Designing a nanobody against the NrdR ATP-cone domain

How can a few protein loops grip a helical surface where acidic, basic, polar and greasy side chains lie close together? Covering a hydrophobic patch can pay off, but burying a neighboring charge without a partner is costly. That is the problem posed by the ATP-cone domain of the transcriptional repressor NrdR from Desulfatibacillum aliphaticivorans.

Target sequence: LVIIKKDGRREVFNGEKVRAGMLRACEKRNISVHVIDEFIEQLERDLRETGEKEVPSHQVGEAIMNKLHELDDVAYVRFASVYREFKHVND

Starting nanobody (VHH), the binder: EVQLVESGGGLVQAGGSLGLSCSASGLRVSAHRMGWYRQAPGKQREFVARIGIFGTTTYADTVKGRFTISRDNAKNTVYLQMNSLKPEDTAVYYCSSQLSRTSTYWGQGTLVTVSS

All structures and outcomes here come from computation, not from experiment. Residues are numbered sequentially along each chain, with no antibody numbering scheme. Every substitution is in the binder, and each trial is compared with the parent sequence, meaning the best design so far.

Trial 1. Q: Do T to I at position 56 and L to R at position 99 hurt predicted binding?
A: No, they help. In CDR2, I56 keeps threonine's contact with target T50 and also reaches target E52. In CDR3, R99 makes the same backbone hydrogen bond to target Q42 that leucine does, while binder I53 and F54 stop packing against target D46. The longer reach at 56 may contribute, but neither substitution is tested alone. Both enter the parent sequence.

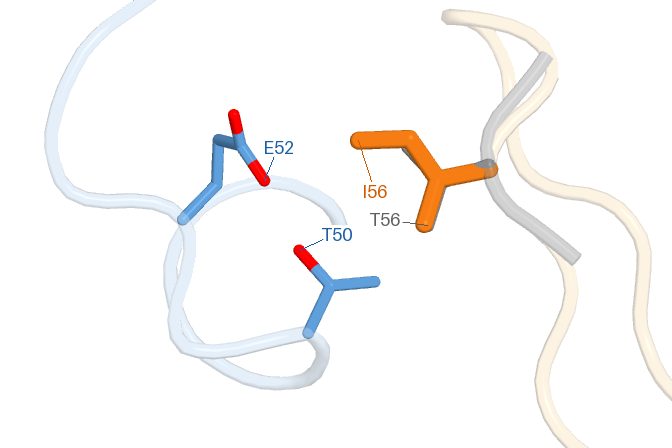
T to I at position 56 beside target T50 and E52, with the old side chain gray, the new one orange and target residues blue. The close-ups each come from a single predicted structure, whose polar contacts are dashed; the text goes by what most predictions agree on, which may be fewer bonds.

Trial 2. Q: A to W at position 31 with T to L at position 58: keep or toss, going by predicted binding?
A: Toss; it worsens. In CDR1, A31 rests against target N66 and K67, whereas tryptophan retains only N66. Nearby, binder R28 loses its hold on target H69 and its backbone hydrogen bond to E70, suggesting that the large ring displaces the loop. L58 gives up threonine's faint contact with target T50. Some new CDR2 packing does not appear to compensate.

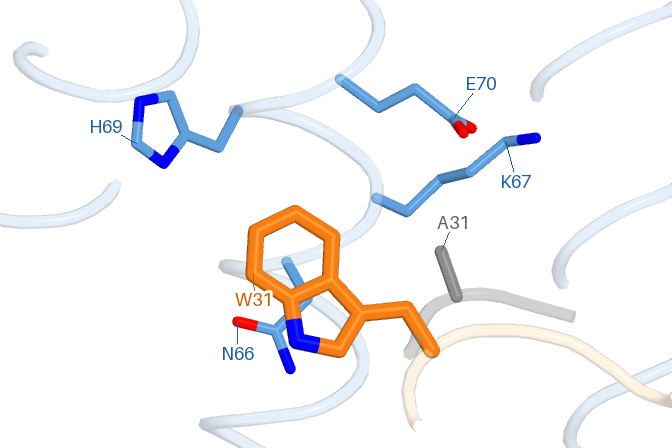
A to W at position 31, with target N66, K67, H69 and E70.

Trial 3. Q: Would G to L at position 52 and I to V at position 53 change how the binder is predicted to bind?
A: Yes, it binds far more weakly in the model, with no reliable pose, so both are dropped. In the parent sequence, G52 only grazes target D46, while I53 lies against target F39, Q42, L43 and A63 and hydrogen-bonds to D46 through the backbone. Valine may underfill that largely hydrophobic patch, or leucine may disturb the loop. The trial cannot separate these possibilities.

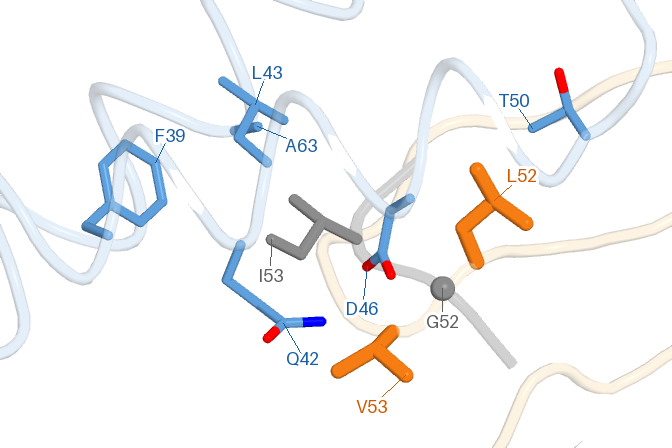
G to L at position 52 and I to V at position 53, with target F39, Q42, L43, D46, T50 and A63.

Trial 4. Q: If G to F at position 52 and I to S at position 56 were the only differences, would computed binding stay the same?
A: No, it would increase. Phenylalanine spreads over target D46, E49 and T50, where glycine offers almost nothing. S56 lets go of target E52 and only brushes T50, but binder I53 and F54 regain their packing on target D46. The ring plausibly covers bare helix surface, with the smaller serine leaving it room. Both substitutions are carried forward.

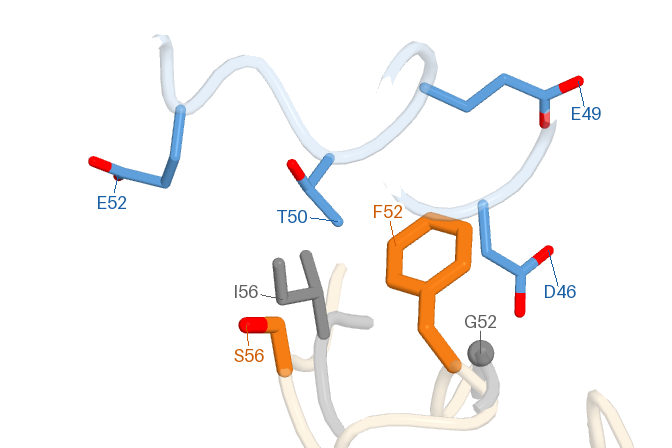
G to F at position 52 and I to S at position 56, with target D46, E49, T50 and E52.

Trial 5. Q: Is predicted binding worse or better with F to G at position 52 and R to F at position 99?
A: Worse. Glycine trades the ring's broad contact for a light touch on target D46. F99 and binder Q98 gain backbone hydrogen bonds to target Q42, which R99 only skims in the parent sequence. The lost packing at 52 is the likelier cause, though position 99 changes too. The parent sequence stands.

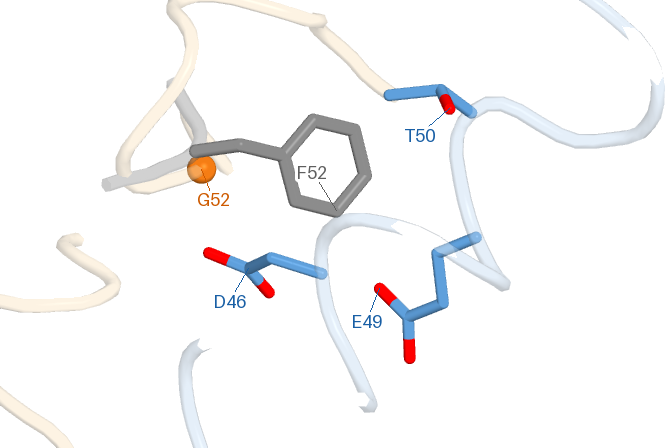
F to G at position 52, with target D46, E49 and T50.

Trial 6. Q: Rate F to Y at position 54 with S to A at position 56 for predicted binding: helps, hurts, or neutral?
A: Neutral. F54 contacts target L43, D46, L47, Q59 and A63. Tyrosine leaves L43 and A63, picks up T50 and V55, and hydrogen-bonds to T50 and E52. A56 sits more firmly on target T50 than serine does. The polar gains may simply offset the lost hydrophobic contacts, and neither substitution is kept.

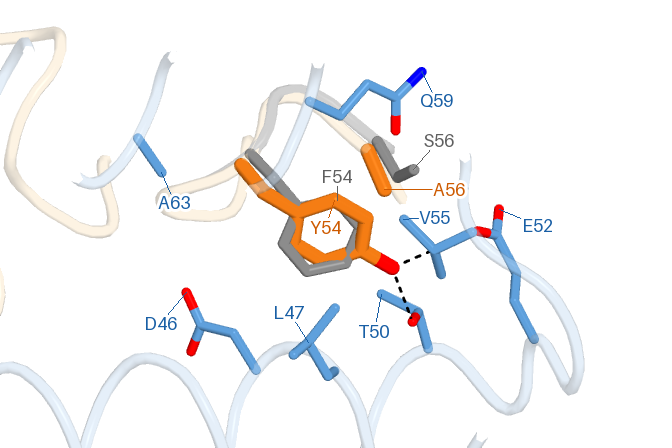
F to Y at position 54 and S to A at position 56, with target D46, L47, T50, E52, V55, Q59 and A63.

Trial 7. Q: Do H to N at position 32 and F to R at position 54 hurt modelled binding?
A: Yes, badly, and no dependable pose emerges. In the parent sequence, H32 packs against target E70 and hydrogen-bonds to it, which the shorter asparagine may not manage. Arginine at 54 would bring a charge toward the greasy target residues L43 and L47. Either could be responsible, and both are discarded.

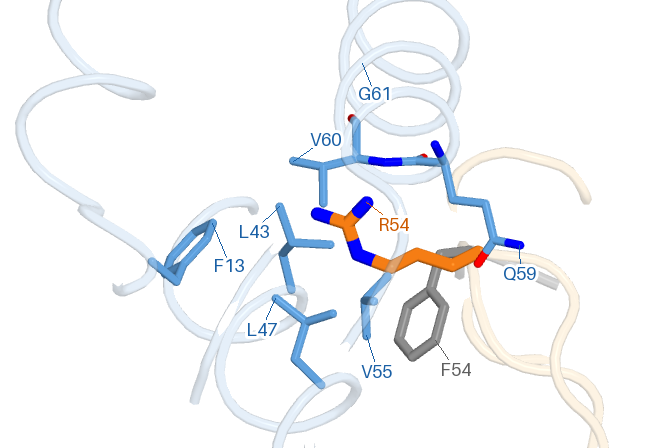
F to R at position 54, laid onto the parent sequence's pose, with target F13, L43, L47, V55, Q59 and V60.

Trial 8. Q: L to N at position 27 with F to V at position 54: keep or toss, going by computed binding?
A: Keep; it improves, and both join the parent sequence. N27, like leucine before it, hardly meets target E70. Valine retains only target L47 from phenylalanine's broad footprint, while binder S56 settles against target T50. The contacts do not explain the gain well, but a large ring at 54 is evidently unnecessary.

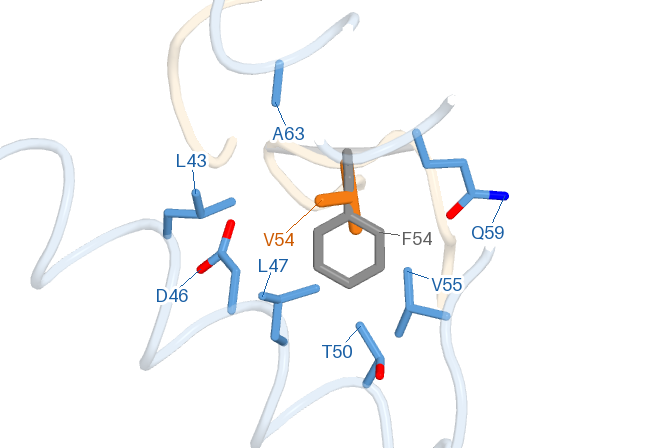
F to V at position 54, with target L43, D46, L47, T50, V55, Q59 and A63.

Trial 9. Q: Would N to D at position 27, R to Y at position 33, S to D at position 56 and S to N at position 100 change predicted binding?
A: Yes, it becomes far weaker, and the complex cannot be placed with confidence. Tyrosine cannot replace the salt bridges from binder R33 to target D46 and E49. The new aspartates also bring negative charge near target E70 and the acidic residues around T50. S100 has no stable contact to lose. Charge mismatch is a reasonable inference, but no single substitution can be blamed, and all are dropped.

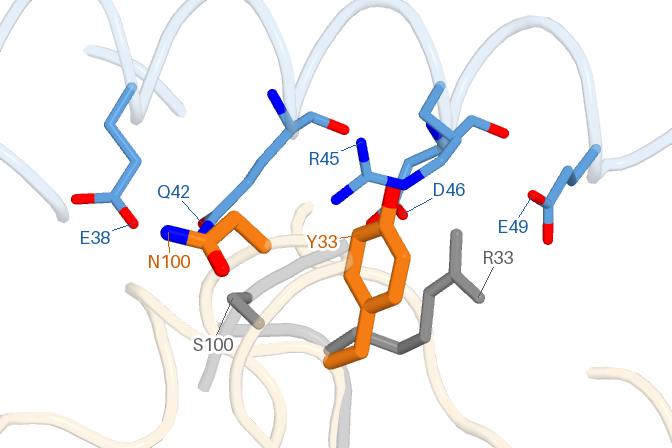
R to Y at position 33 and S to N at position 100, laid onto the parent sequence's pose, with target E38, Q42, R45, D46 and E49.

Trial 10. Q: If T to I at position 57 and Q to E at position 98 were the only differences, would predicted binding stay the same?
A: Yes, about the same. E98 turns glutamine's glancing contact with target R45 into a salt bridge, while position 57 makes no lasting contact either way. Binder S30 gains a backbone hydrogen bond to target N66, and binder I53 shifts from target A63 to L43. The new charge pair may barely repay the cost of shedding water. The parent sequence is unchanged.

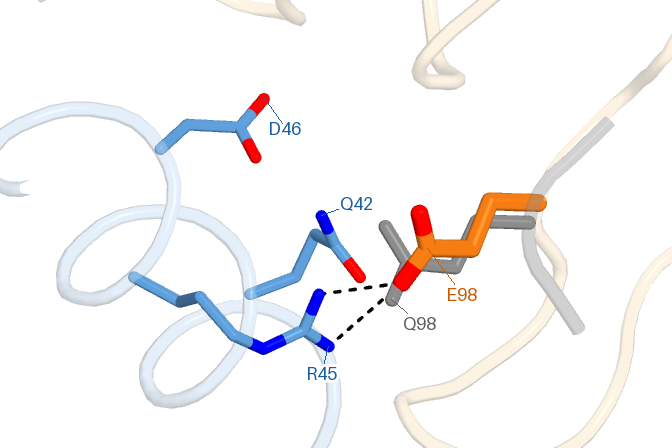
Q to E at position 98, with target Q42, R45 and D46.

Trial 11. Q: Is modelled binding worse or better with R to L at position 33 and R to M at position 101?
A: Much worse, so neither is kept. L33 loses the salt bridges to target D46 and E49 and scarcely reaches D46. M101 keeps arginine's packing on target R45, adds a backbone hydrogen bond to it and also contacts E41. Because position 101 gains contacts, the loss probably stems from position 33, even though leucine removes a like-charge approach to target R45.

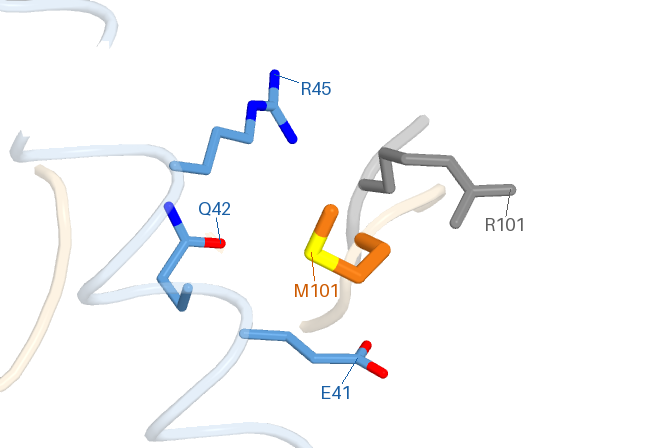
R to M at position 101, with target E41, Q42 and R45.

Trial 12. Q: Rate R to F at position 33 with F to V at position 52 for predicted binding: helps, hurts, or neutral?
A: Hurts, severely, leaving no trustworthy pose. In the parent sequence both positions meet target D46 and E49, R33 through charge and F52 through packing. Phenylalanine cannot form salt bridges, and valine probably covers less helix. Both are rejected. Every variant so far without R33 fares very poorly, although each carries other changes.

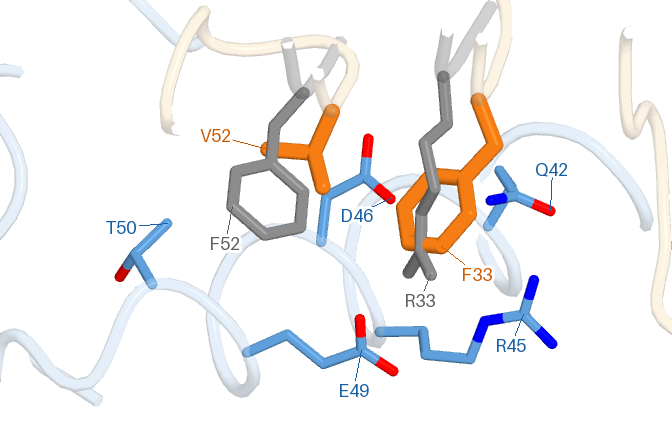
R to F at position 33 and F to V at position 52, with target Q42, R45, D46, E49 and T50.

Trial 13. Q: Do V to I at position 29, S to E at position 30, T to I at position 57 and Q to E at position 98 hurt predicted binding?
A: No, they help, and all four enter the parent sequence. E98 again pairs with target R45, and binder I53 again moves from target A63 to L43. E30 rests on target N66 as serine does, and positions 29 and 57 make no consistent contact. Since the changes at 57 and 98 are neutral together in trial 10, the gain seems to require at least one CDR1 substitution. The contacts do not reveal why.

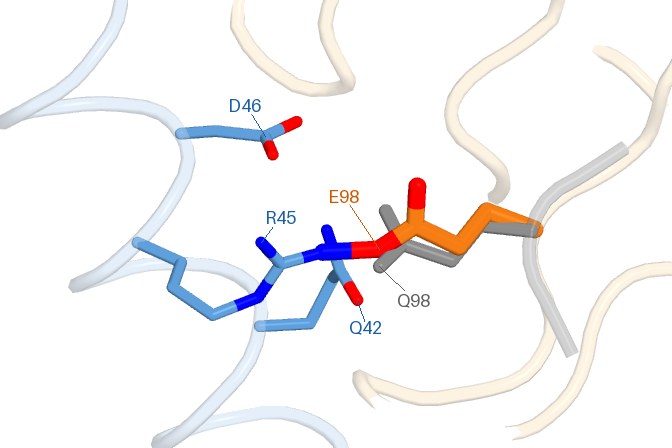
Q to E at position 98, with target Q42, R45 and D46.

Trial 14. Q: E to L at position 30 with F to S at position 52: keep or toss, going by modelled binding?
A: Either; it is essentially unaffected, so the parent sequence stays. L30 still meets target N66, and S52 holds target D46 but loses E49 and T50. Binder R50 gains a salt bridge to target E49 and V54 gains packing on D46, while binder H32 and S56 lose packing on target E70 and T50 respectively. These exchanges may balance, so the ring at 52 appears replaceable in this setting.

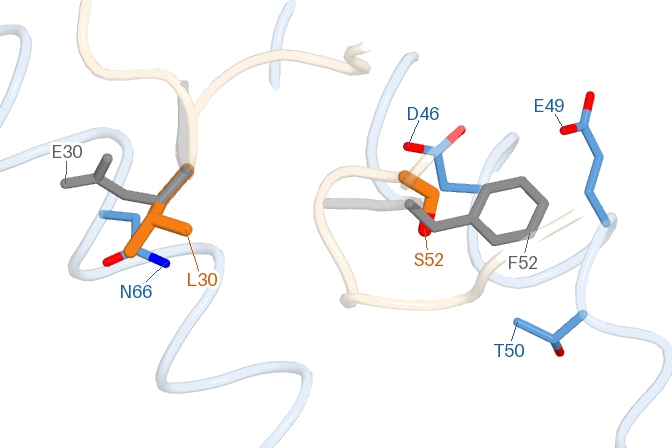
F to S at position 52 and E to L at position 30, with target D46, E49, T50 and N66.

Trial 15. Q: Would F to G at position 52 and T to N at position 58 change computed binding?
A: Yes, it becomes weaker, and both are dropped. Glycine again only grazes target D46, and N58 just brushes target E49, where threonine has no steady contact. The salt bridge from binder R50 to target E49 returns, and binder R33 and R99 gain contacts with target Q42. Together with trials 5 and 14, this suggests that position 52 benefits from having a side chain against D46.

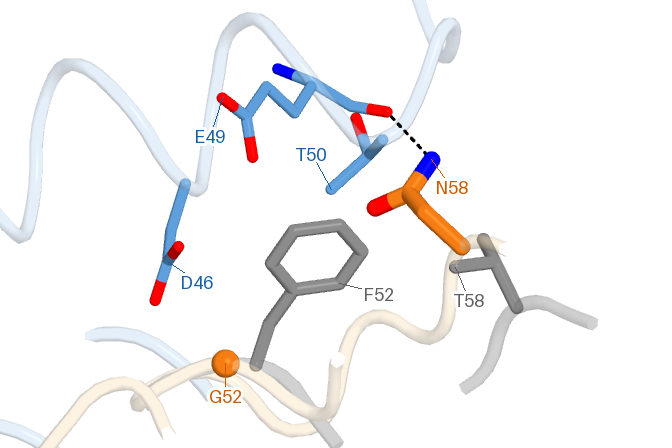
F to G at position 52 and T to N at position 58, with target D46, E49 and T50.

Trial 16. Q: If H to Y at position 32 and S to I at position 56 were the only differences, would predicted binding stay the same?
A: Yes, roughly. Tyrosine reproduces histidine's packing and hydrogen bond with target E70, and isoleucine rests on target T50 as serine does. Binder R99 adds a contact with target E38. Both positions seem to tolerate swaps that preserve their roles, but neither substitution is adopted.

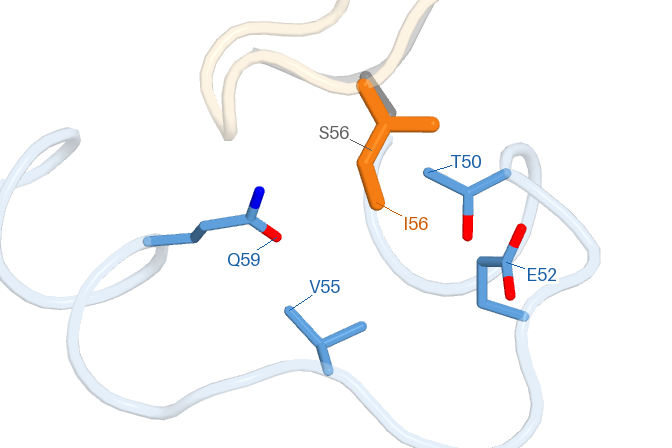
S to I at position 56, with target T50, E52, V55 and Q59.

The best design overall is the one from trial 13, which has a confidently modelled interface and is predicted to bind far better than the start.

Final sequence: EVQLVESGGGLVQAGGSLGLSCSASGNRIEAHRMGWYRQAPGKQREFVARIFIVGSITYADTVKGRFTISRDNAKNTVYLQMNSLKPEDTAVYYCSSERSRTSTYWGQGTLVTVSS

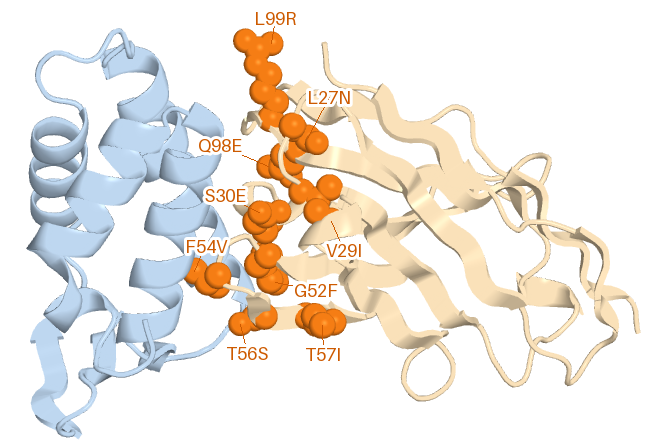
The final complex, with the target pale blue, the binder pale orange and side chains that differ from the start as orange spheres.

What does this target want from a binder? The predictions favor arginine at binder position 33, paired with target D46 and E49. In CDR2, they favor a side chain at 52 that reaches target D46 (phenylalanine, or serine in one setting), isoleucine at 53 against target F39 and L43, and an uncharged residue at 54 against target L47, where valine suffices. Position 56 accepts several uncharged side chains beside target T50.

In CDR1, the favored arrangement keeps R28 on target H69 and E70, a small residue at 31, and a hydrogen-bonding ring at 32 facing E70. In CDR3, E98 pairs with target R45, though it shows no clear benefit of its own.

The predictions disfavor removing the charge at 33 or returning to glycine at 52. Tryptophan at 31, leucine at 52 with valine at 53, asparagine at 32 with arginine at 54, and added aspartates facing acidic target residues also look risky. All these warnings rest on combined substitutions, so they remain inferences.